# Designing a minibinder against a DUF2508 domain-containing protein

The target was a DUF2508 domain-containing protein from Anoxybacter fermentans.

Target sequence: MIVERFKDLVYEYWNSSSEETVRLREEIEDAKKDWICAQNYFQNVTDPDLIDHAIYMLEAAEAKYTYLLKQARNSMIR

Starting binder: SNLSDEEFKEAVEEVFELEPEEAYERLRAIIRAGLSARHRQILAHAFYMRGMEFDSRELKRAAVEAVRSGASEEELEEVLEIYRELRRQ

Co-folded model of the target and the binder:
Amino acid sequence: MIVERFKDLVYEYWNSSSEETVRLREEIEDAKKDWICAQNYFQNVTDPDLIDHAIYMLEAAEAKYTYLLKQARNSMIR
Amino acid sequence: SNLSDEEFKEAVEEVFELEPEEAYERLRAIIRAGLSARHRQILAHAFYMRGMEFDSRELKRAAVEAVRSGASEEELEEVLEIYRELRRQ
């Protein structure tokens, strides 16, 4: 009885961590994709007036990616 | 060189994986051999990404200035020297 109760609590905790882990991994992948898109945009920009915009997109994507990696490390997820 | 844009990007990424002084010598030779305007921009972009990787405001600023000015061989050599000094420390 007590052992089955502990199994239920551990299973419930694990499932919650799994959901958070999957969501966080998806956000990291999206941030990396945005970074690659910003890189391709920057490399193809010919209008000098758009160079700053491309750089802002690159730096924003890196900042988001860095933040999400820190969140993953804090929750002990690879 | 007659490399496609994607092939050139890959070649540059491989060069940046070399030991810093070897990367310096290879990049210097590449710049001096002559690059298309498009490949010069690709290289300036790659220097900006190294500035992000190594958290160097100086390298990022120099790379952006090169991109805005057309990434001349002289400008790229100046940016390369900043990269070299960054990696020596």
């Amino acid at each position: 009885m007590i052992v089955e109760r502990f199994k239920d609590l551990v299973y419930e905790y694990w499932n919650s961590s799994s959901e958070e882990t999957v969501r966080l991994r998806e956000e990291i992948e999206d941030a990396k994709k945005d970074w690659i898109c910003a890189q391709n945009y920057f490399q193809n920009v010919t209008d000098p007036d758009l160079i700053d915009h491309a750089i802002y997109m690159l730096e924003a994507a890196e900042a988001k990616y860095t933040y999400l990696l820190k969140q993953a490390r804090n929750s002990m997820i690879r | 060189s007659n490399l496609s844009d994607e092939e050139f990007k890959e070649a540059v990424e491989e060069v940046f994986e070399l030991e810093p002084e070897e990367a310096y010598e290879r990049l210097r030779a590449i710049i001096r051999a002559g690059l298309s305007a498009r490949h010069r921009q690709i290289l300036a972009h790659a220097f900006y990404m190294r500035g992000m990787e190594f958290d160097s405001r100086e390298l990022k600023r120099a790379a952006v200035e090169a991109v805005r000015s057309g990434a001349s061989e002289e400008e790229l050599e100046e940016v390369l020297e900043i990269y070299r000094e960054l990696r020596r420390q």

All structures and binding effects here were predicted, not measured, and may be mistaken.

## 1. Binder position 65

Serine in place of Glu65, in helix 4, left predicted binding about the same. Neither this candidate nor the starting design had a reliable placement on the target, and the starting design was kept.

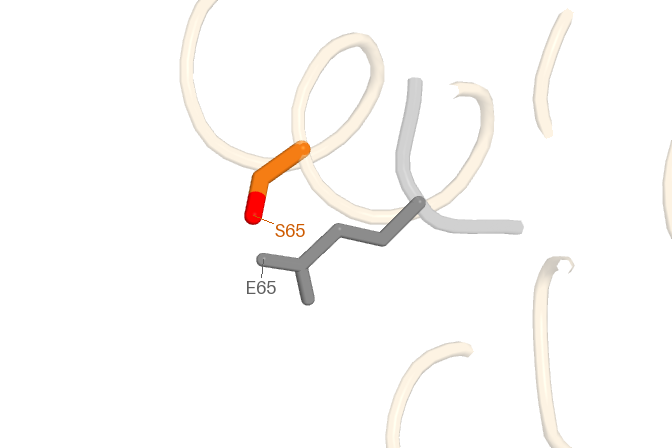
Serine in place of Glu65, with the old side chain gray and the new one orange; no target residue (blue in close-ups) is near enough to appear. Each close-up shows one of several predicted models, with close polar atoms joined by dashes; the text counts only contacts that most of the models share.

## 2. Binder positions 60 and 68

Leucine in place of Lys60 and tyrosine in place of Arg68 gave a poorer predicted binder. Both changes removed positive charge from helix 4, but the binding mode remained uncertain, so no contact could explain the decline.

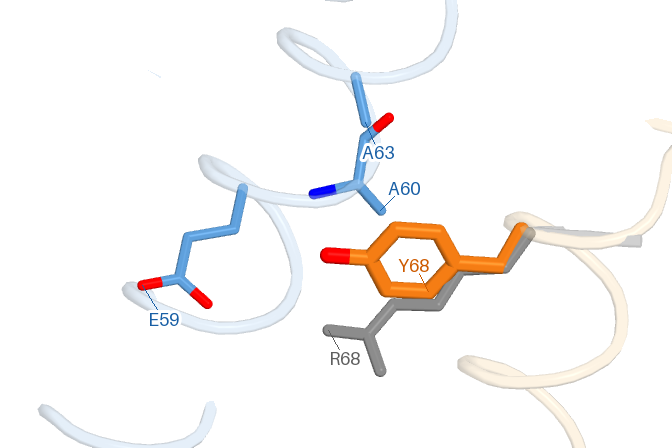
Tyrosine in place of Arg68 near target Glu59, Ala60 and Ala63, with the old binder overlaid on the new pose.

## 3. Binder positions 38 and 64

With serine in place of Arg38 (helix 3) and tyrosine in place of Val64 (helix 4), the calculation showed no real preference. There was still no dependable interface, and the starting design stayed.

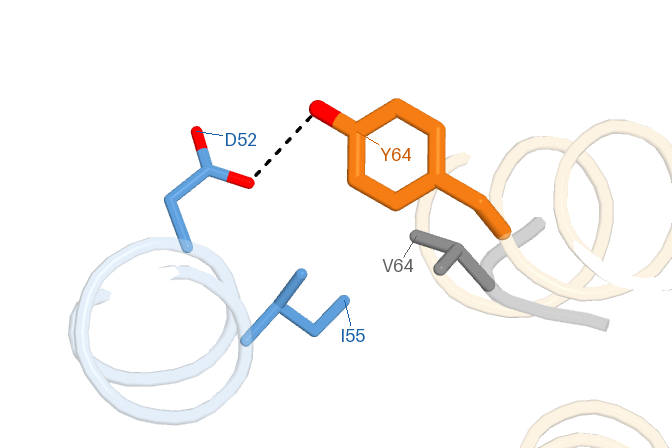
Tyrosine in place of Val64 near target Asp52 and Ile55.

## 4. Binder position 45

Glutamine in place of His45, in helix 3, was favored by the calculation. A credible complex emerged, with the glutamine resting against target Phe42 and hydrogen-bonding to the backbone of target Phe42 and Val45. Its flexible amide probably suited the exposed backbone where a target helix gave way to a loop. This became the best design so far.

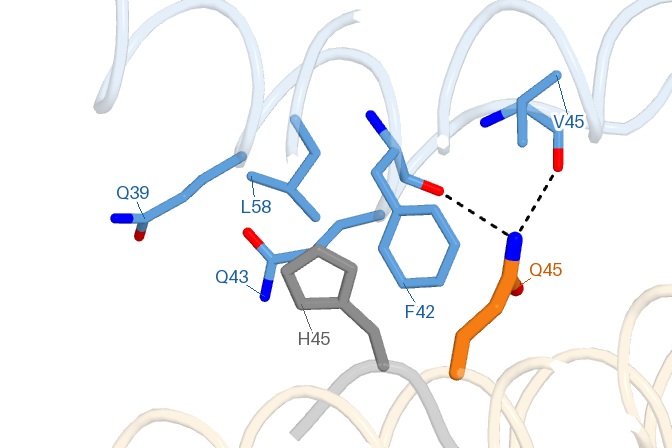
Glutamine in place of His45 among target Gln39, Phe42, Gln43, Val45 and Leu58.

## 5. Binder position 49

Leucine in place of Met49, in helix 3, made a comparable predicted binder. It kept methionine's contacts with target Gln39 and Gln43 and added Phe42, while neighboring contacts shifted. Either nonpolar side chain seemed acceptable, and methionine was retained.

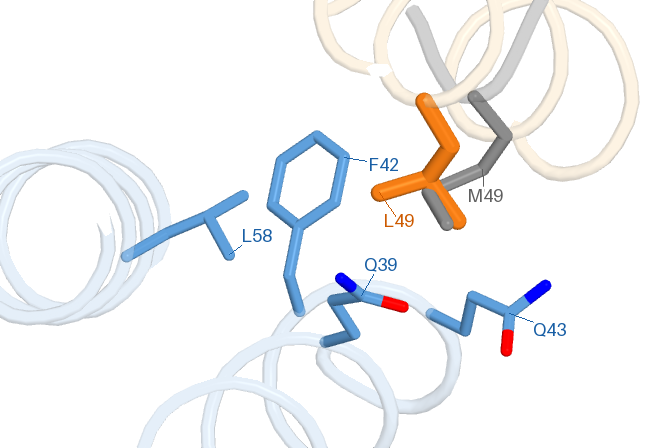
Leucine in place of Met49 beside target Gln39, Phe42, Gln43 and Leu58.

## 6. Binder position 55

Glutamate in place of Asp55 was neither favored nor disfavored by the calculation. Neither acid at this loop position touched the target consistently, which probably explained the indifference. Aspartate stayed.

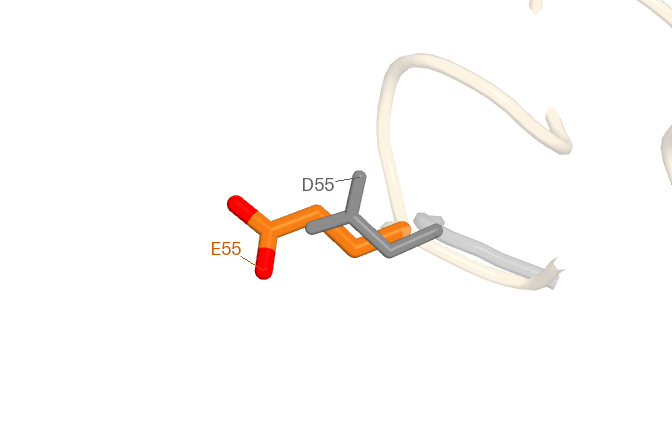
Glutamate in place of Asp55, with no target residue near enough to appear.

## 7. Binder positions 38 and 68

The calculation disfavored tyrosine in place of Arg38 together with lysine in place of Arg68. Arg38 had lain against target Thr46, while Arg68 had formed a salt bridge with target Asp52 and touched Ile55. Although lysine preserved the charge, the binder could no longer be placed reliably. Either change could have been responsible, and both were dropped.

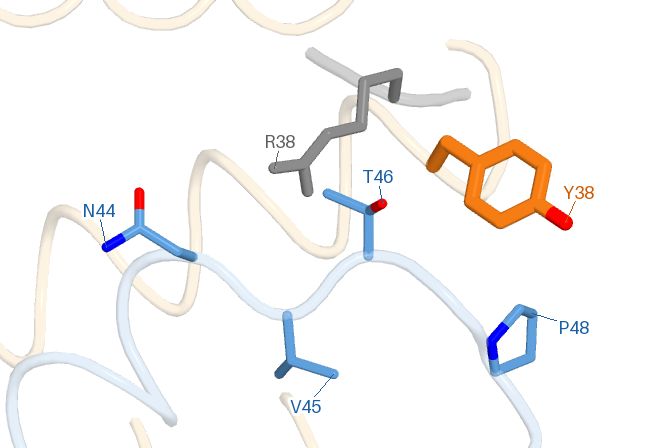
Tyrosine in place of Arg38 near target Asn44, Val45, Thr46 and Pro48.

## 8. Binder positions 48 and 64

Phenylalanine in place of Tyr48 (helix 3) and arginine in place of Val64 (helix 4) produced a better predicted binder. Phenylalanine kept tyrosine's contacts with target Phe42 and Leu58 and also reached Ile55 and Glu59. Losing the hydroxyl may have helped the ring settle into this largely hydrophobic patch. Arginine, like valine, lay against target Ile55, but brought positive charge to an acidic neighborhood. The credit could not be divided, and both changes entered the best design so far.

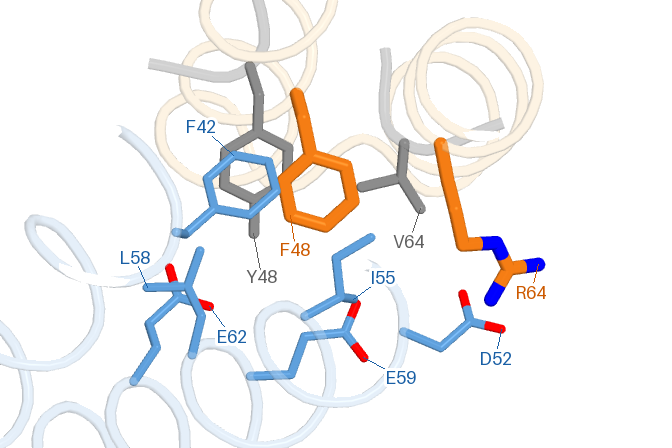
Phenylalanine in place of Tyr48 and arginine in place of Val64, with target Phe42, Asp52, Ile55, Leu58, Glu59 and Glu62.

## 9. Binder positions 9 and 48

Alanine in place of Lys9, in helix 1, and tyrosine in place of Phe48 were disfavored. Alanine lost lysine's hydrogen bonds to target Asn44 and the backbone of Gln43, while tyrosine gave up the ring's contacts with target Ile55 and Glu59. Either loss might have mattered, and neither change was kept.

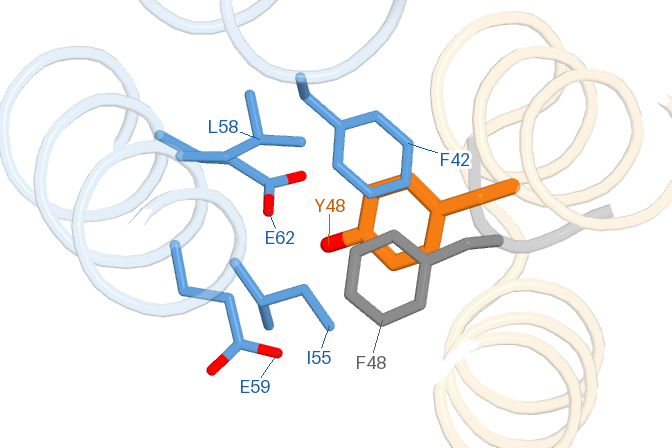
Tyrosine in place of Phe48 near target Phe42, Ile55, Leu58, Glu59 and Glu62.

## 10. Binder position 52

A poorer predicted binder resulted from lysine in place of Met52, in helix 3. Methionine had nestled against target Leu58 and Glu62. Lysine still touched Leu58 and formed salt bridges with target Glu59 and Glu62, but binder Phe48 lost contact with Leu58. Salt bridges exposed to water often yield little, and these apparently did not compensate for weaker nonpolar packing.

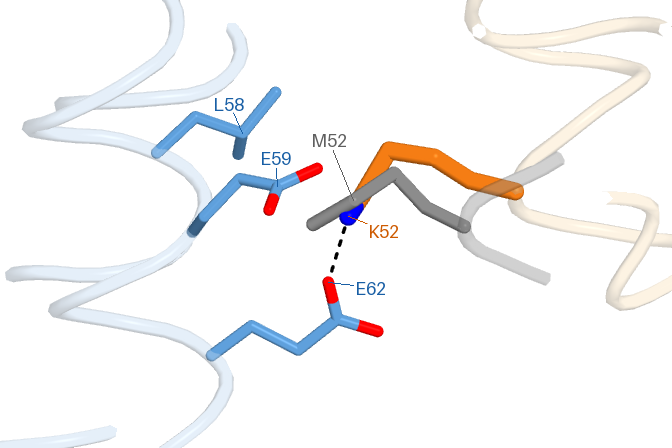
Lysine in place of Met52 beside target Leu58, Glu59 and Glu62.

## 11. Binder positions 38 and 41

Methionine in place of both Arg38 and Gln41, in helix 3, was strongly disfavored by the calculation. Arginine had touched target Thr46, and glutamine had hydrogen-bonded to its backbone. Neither methionine made a lasting contact. This target loop seemed to need hydrogen-bonding partners, though the two effects were not separated.

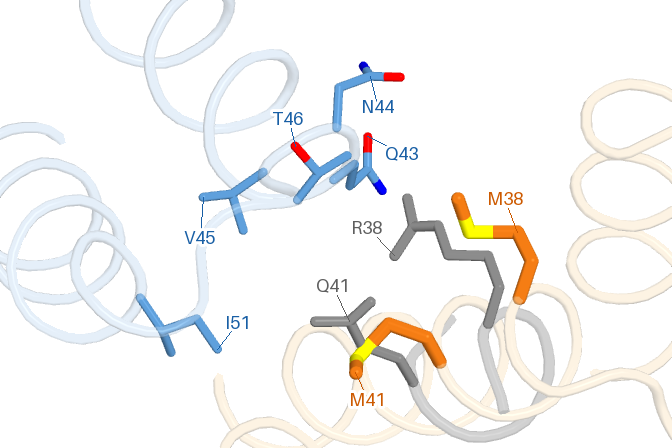
Methionine in place of Arg38 and Gln41, with target Gln43, Asn44, Val45, Thr46 and Ile51.

## 12. Binder position 45

Phenylalanine in place of Gln45 gave a much poorer predicted binder. The complex became uncertain altogether. The bulky ring could not supply glutamine's hydrogen bonds to the backbone of target Phe42 and Val45, which may have anchored the interface.

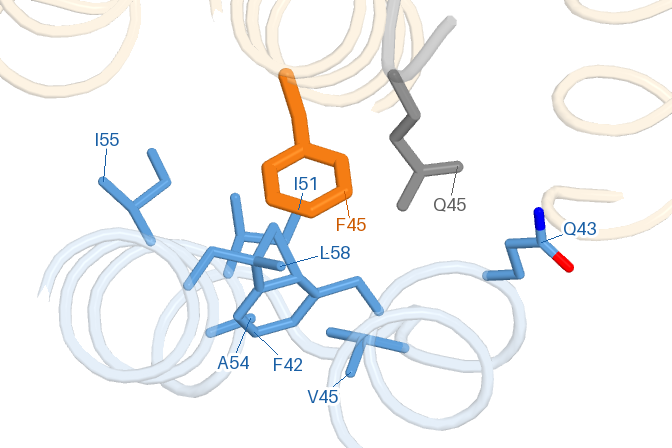
Phenylalanine in place of Gln45 near target Phe42, Gln43, Val45, Ile51, Ala54, Ile55 and Leu58.

## 13. Binder position 52

Histidine in place of Met52 was disfavored. It kept the contacts with target Leu58 and Glu62 and even added a hydrogen bond to Glu62, so the contacts alone did not explain the result. As with lysine, a polar group may have suited this spot less than methionine's nonpolar chain.

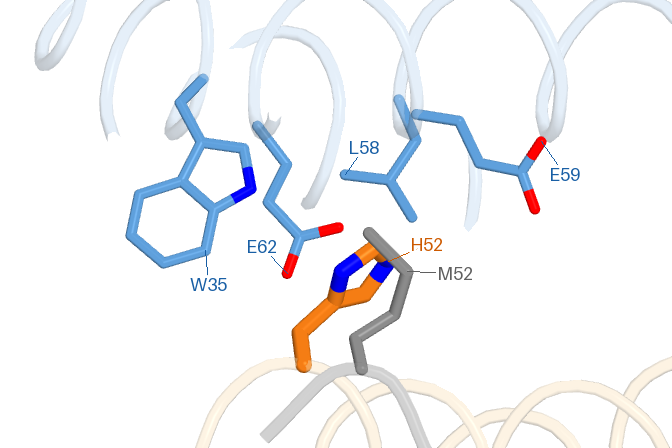
Histidine in place of Met52 beside target Trp35, Leu58, Glu59 and Glu62.

## 14. Binder position 45

Returning to histidine in place of Gln45 made a poorer predicted binder. The ring touched target Phe42 and Gln43 but lacked glutamine's backbone hydrogen bonds. Binder Lys9 also lost its bond to target Gln43, and binder Arg68 its packing against target Asp52. Touching this site evidently did not substitute for bonding to it.

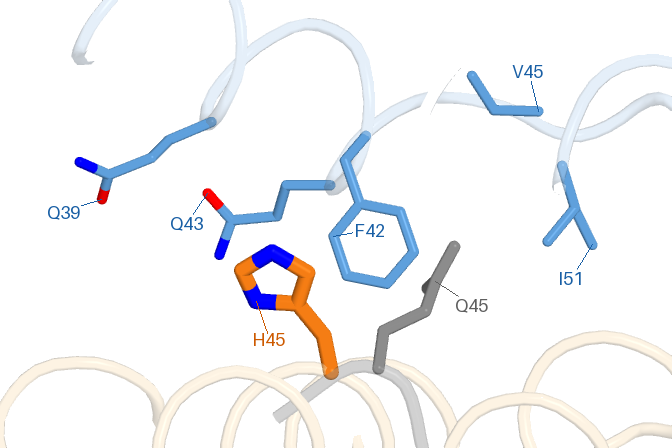
Histidine in place of Gln45 among target Gln39, Phe42, Gln43, Val45 and Ile51.

## 15. Binder position 64

The calculation disfavored isoleucine in place of Arg64. Both touched target Ile55, but binder Arg68 no longer rested against target Asp52. Arginine's reach and charge probably fitted better between target Asp52 and Glu59 than a short, branched side chain, and it was retained.

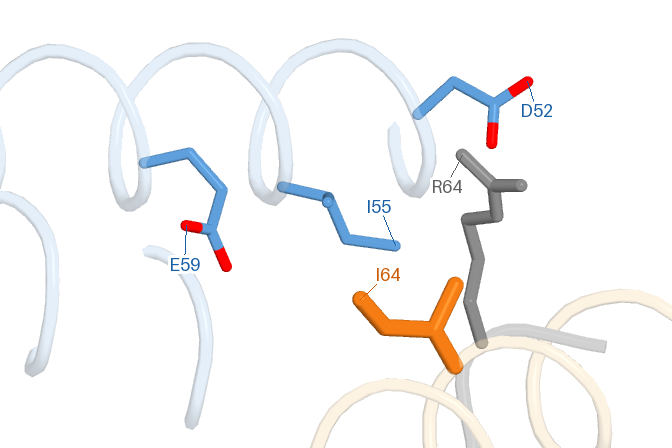
Isoleucine in place of Arg64 near target Asp52, Ile55 and Glu59.

## 16. Binder position 67

Leucine in place of Val67, in helix 4, yielded a far better predicted binder. Valine had touched only target Ile51, whereas the longer leucine also reached Phe42, plausibly filling a hydrophobic gap. Binder Gln45 gained contact with target Gln43, although binder Arg68 lost its packing against target Asp52. This became the best design so far.

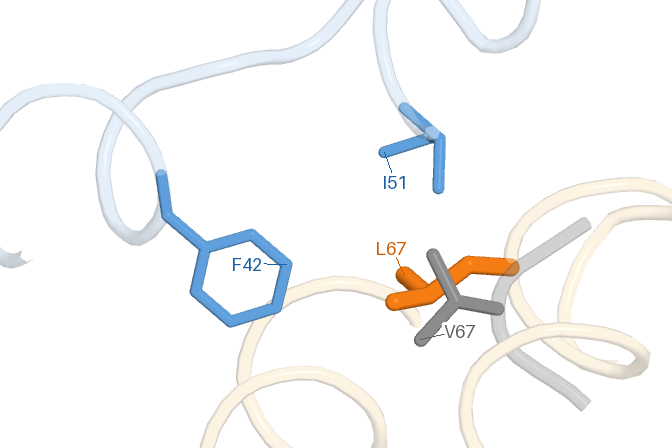
Leucine in place of Val67 beside target Phe42 and Ile51.

## 17. Binder positions 45 and 55

Arginine in place of Gln45, combined with glutamate in place of Asp55, was disfavored. Arginine reproduced glutamine's contacts, backbone bonds included, and glutamate newly touched target Ile2. However, binder Lys9 and Arg38 lost their hydrogen bonds to the target backbone around Gln43 and Val45. Since glutamate alone had been neutral earlier, the larger, charged arginine was the likelier cause, perhaps by disturbing its neighbors. Neither change was kept.

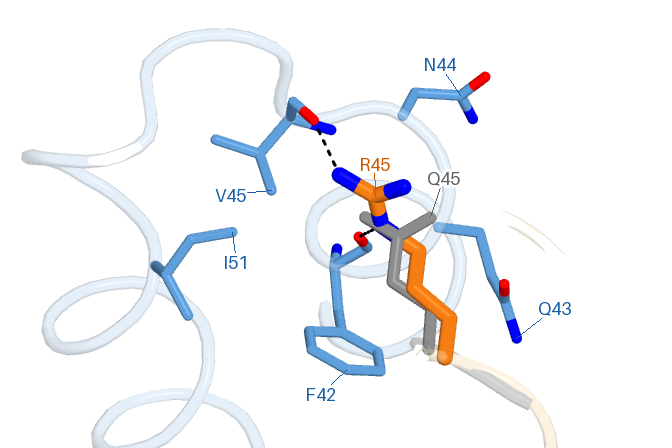
Arginine in place of Gln45 among target Phe42, Gln43, Asn44, Val45 and Ile51.

## The best design overall

Candidate 16, carrying Gln45, Phe48, Arg64 and Leu67, was a far better predicted binder than the starting design and had a confidently modelled interface.

Final binder: SNLSDEEFKEAVEEVFELEPEEAYERLRAIIRAGLSARHRQILAQAFFMRGMEFDSRELKRAAREALRSGASEEELEEVLEIYRELRRQ

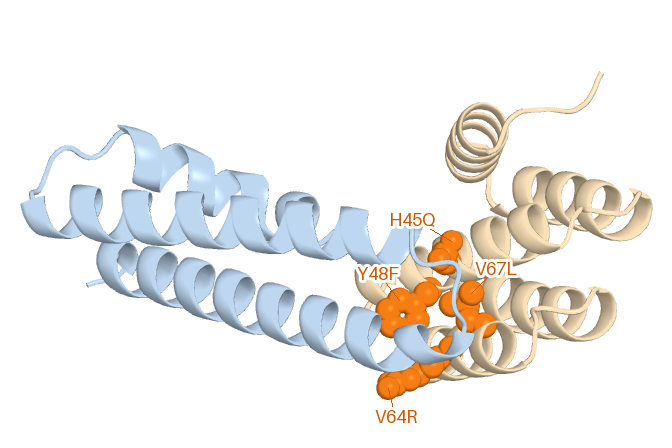
The final complex, with the target pale blue, the binder pale orange and the changed side chains as orange spheres.

## What this target wants from a binder

The predictions favored nonpolar cover for target Phe42, Ile51, Ile55 and Leu58. In the binder, that meant phenylalanine at 48, leucine rather than valine at 67, methionine or leucine at 49, and methionine at 52.

They also favored hydrogen-bond donors along the target backbone from Phe42 to Thr46. Binder Gln45 had the clearest support, with Lys9, Arg38 and Gln41 implicated only through paired changes.

At the acidic edge, the final model favored long, positive side chains: binder Arg64 and Arg68 formed salt bridges with target Asp52, and binder Lys60 with target Glu59.

The predictions argued against rings at binder position 45, lysine or histidine at 52, isoleucine at 64, and making 38 and 41 both nonpolar. An added salt bridge or hydrogen bond was not enough on its own to improve predicted binding.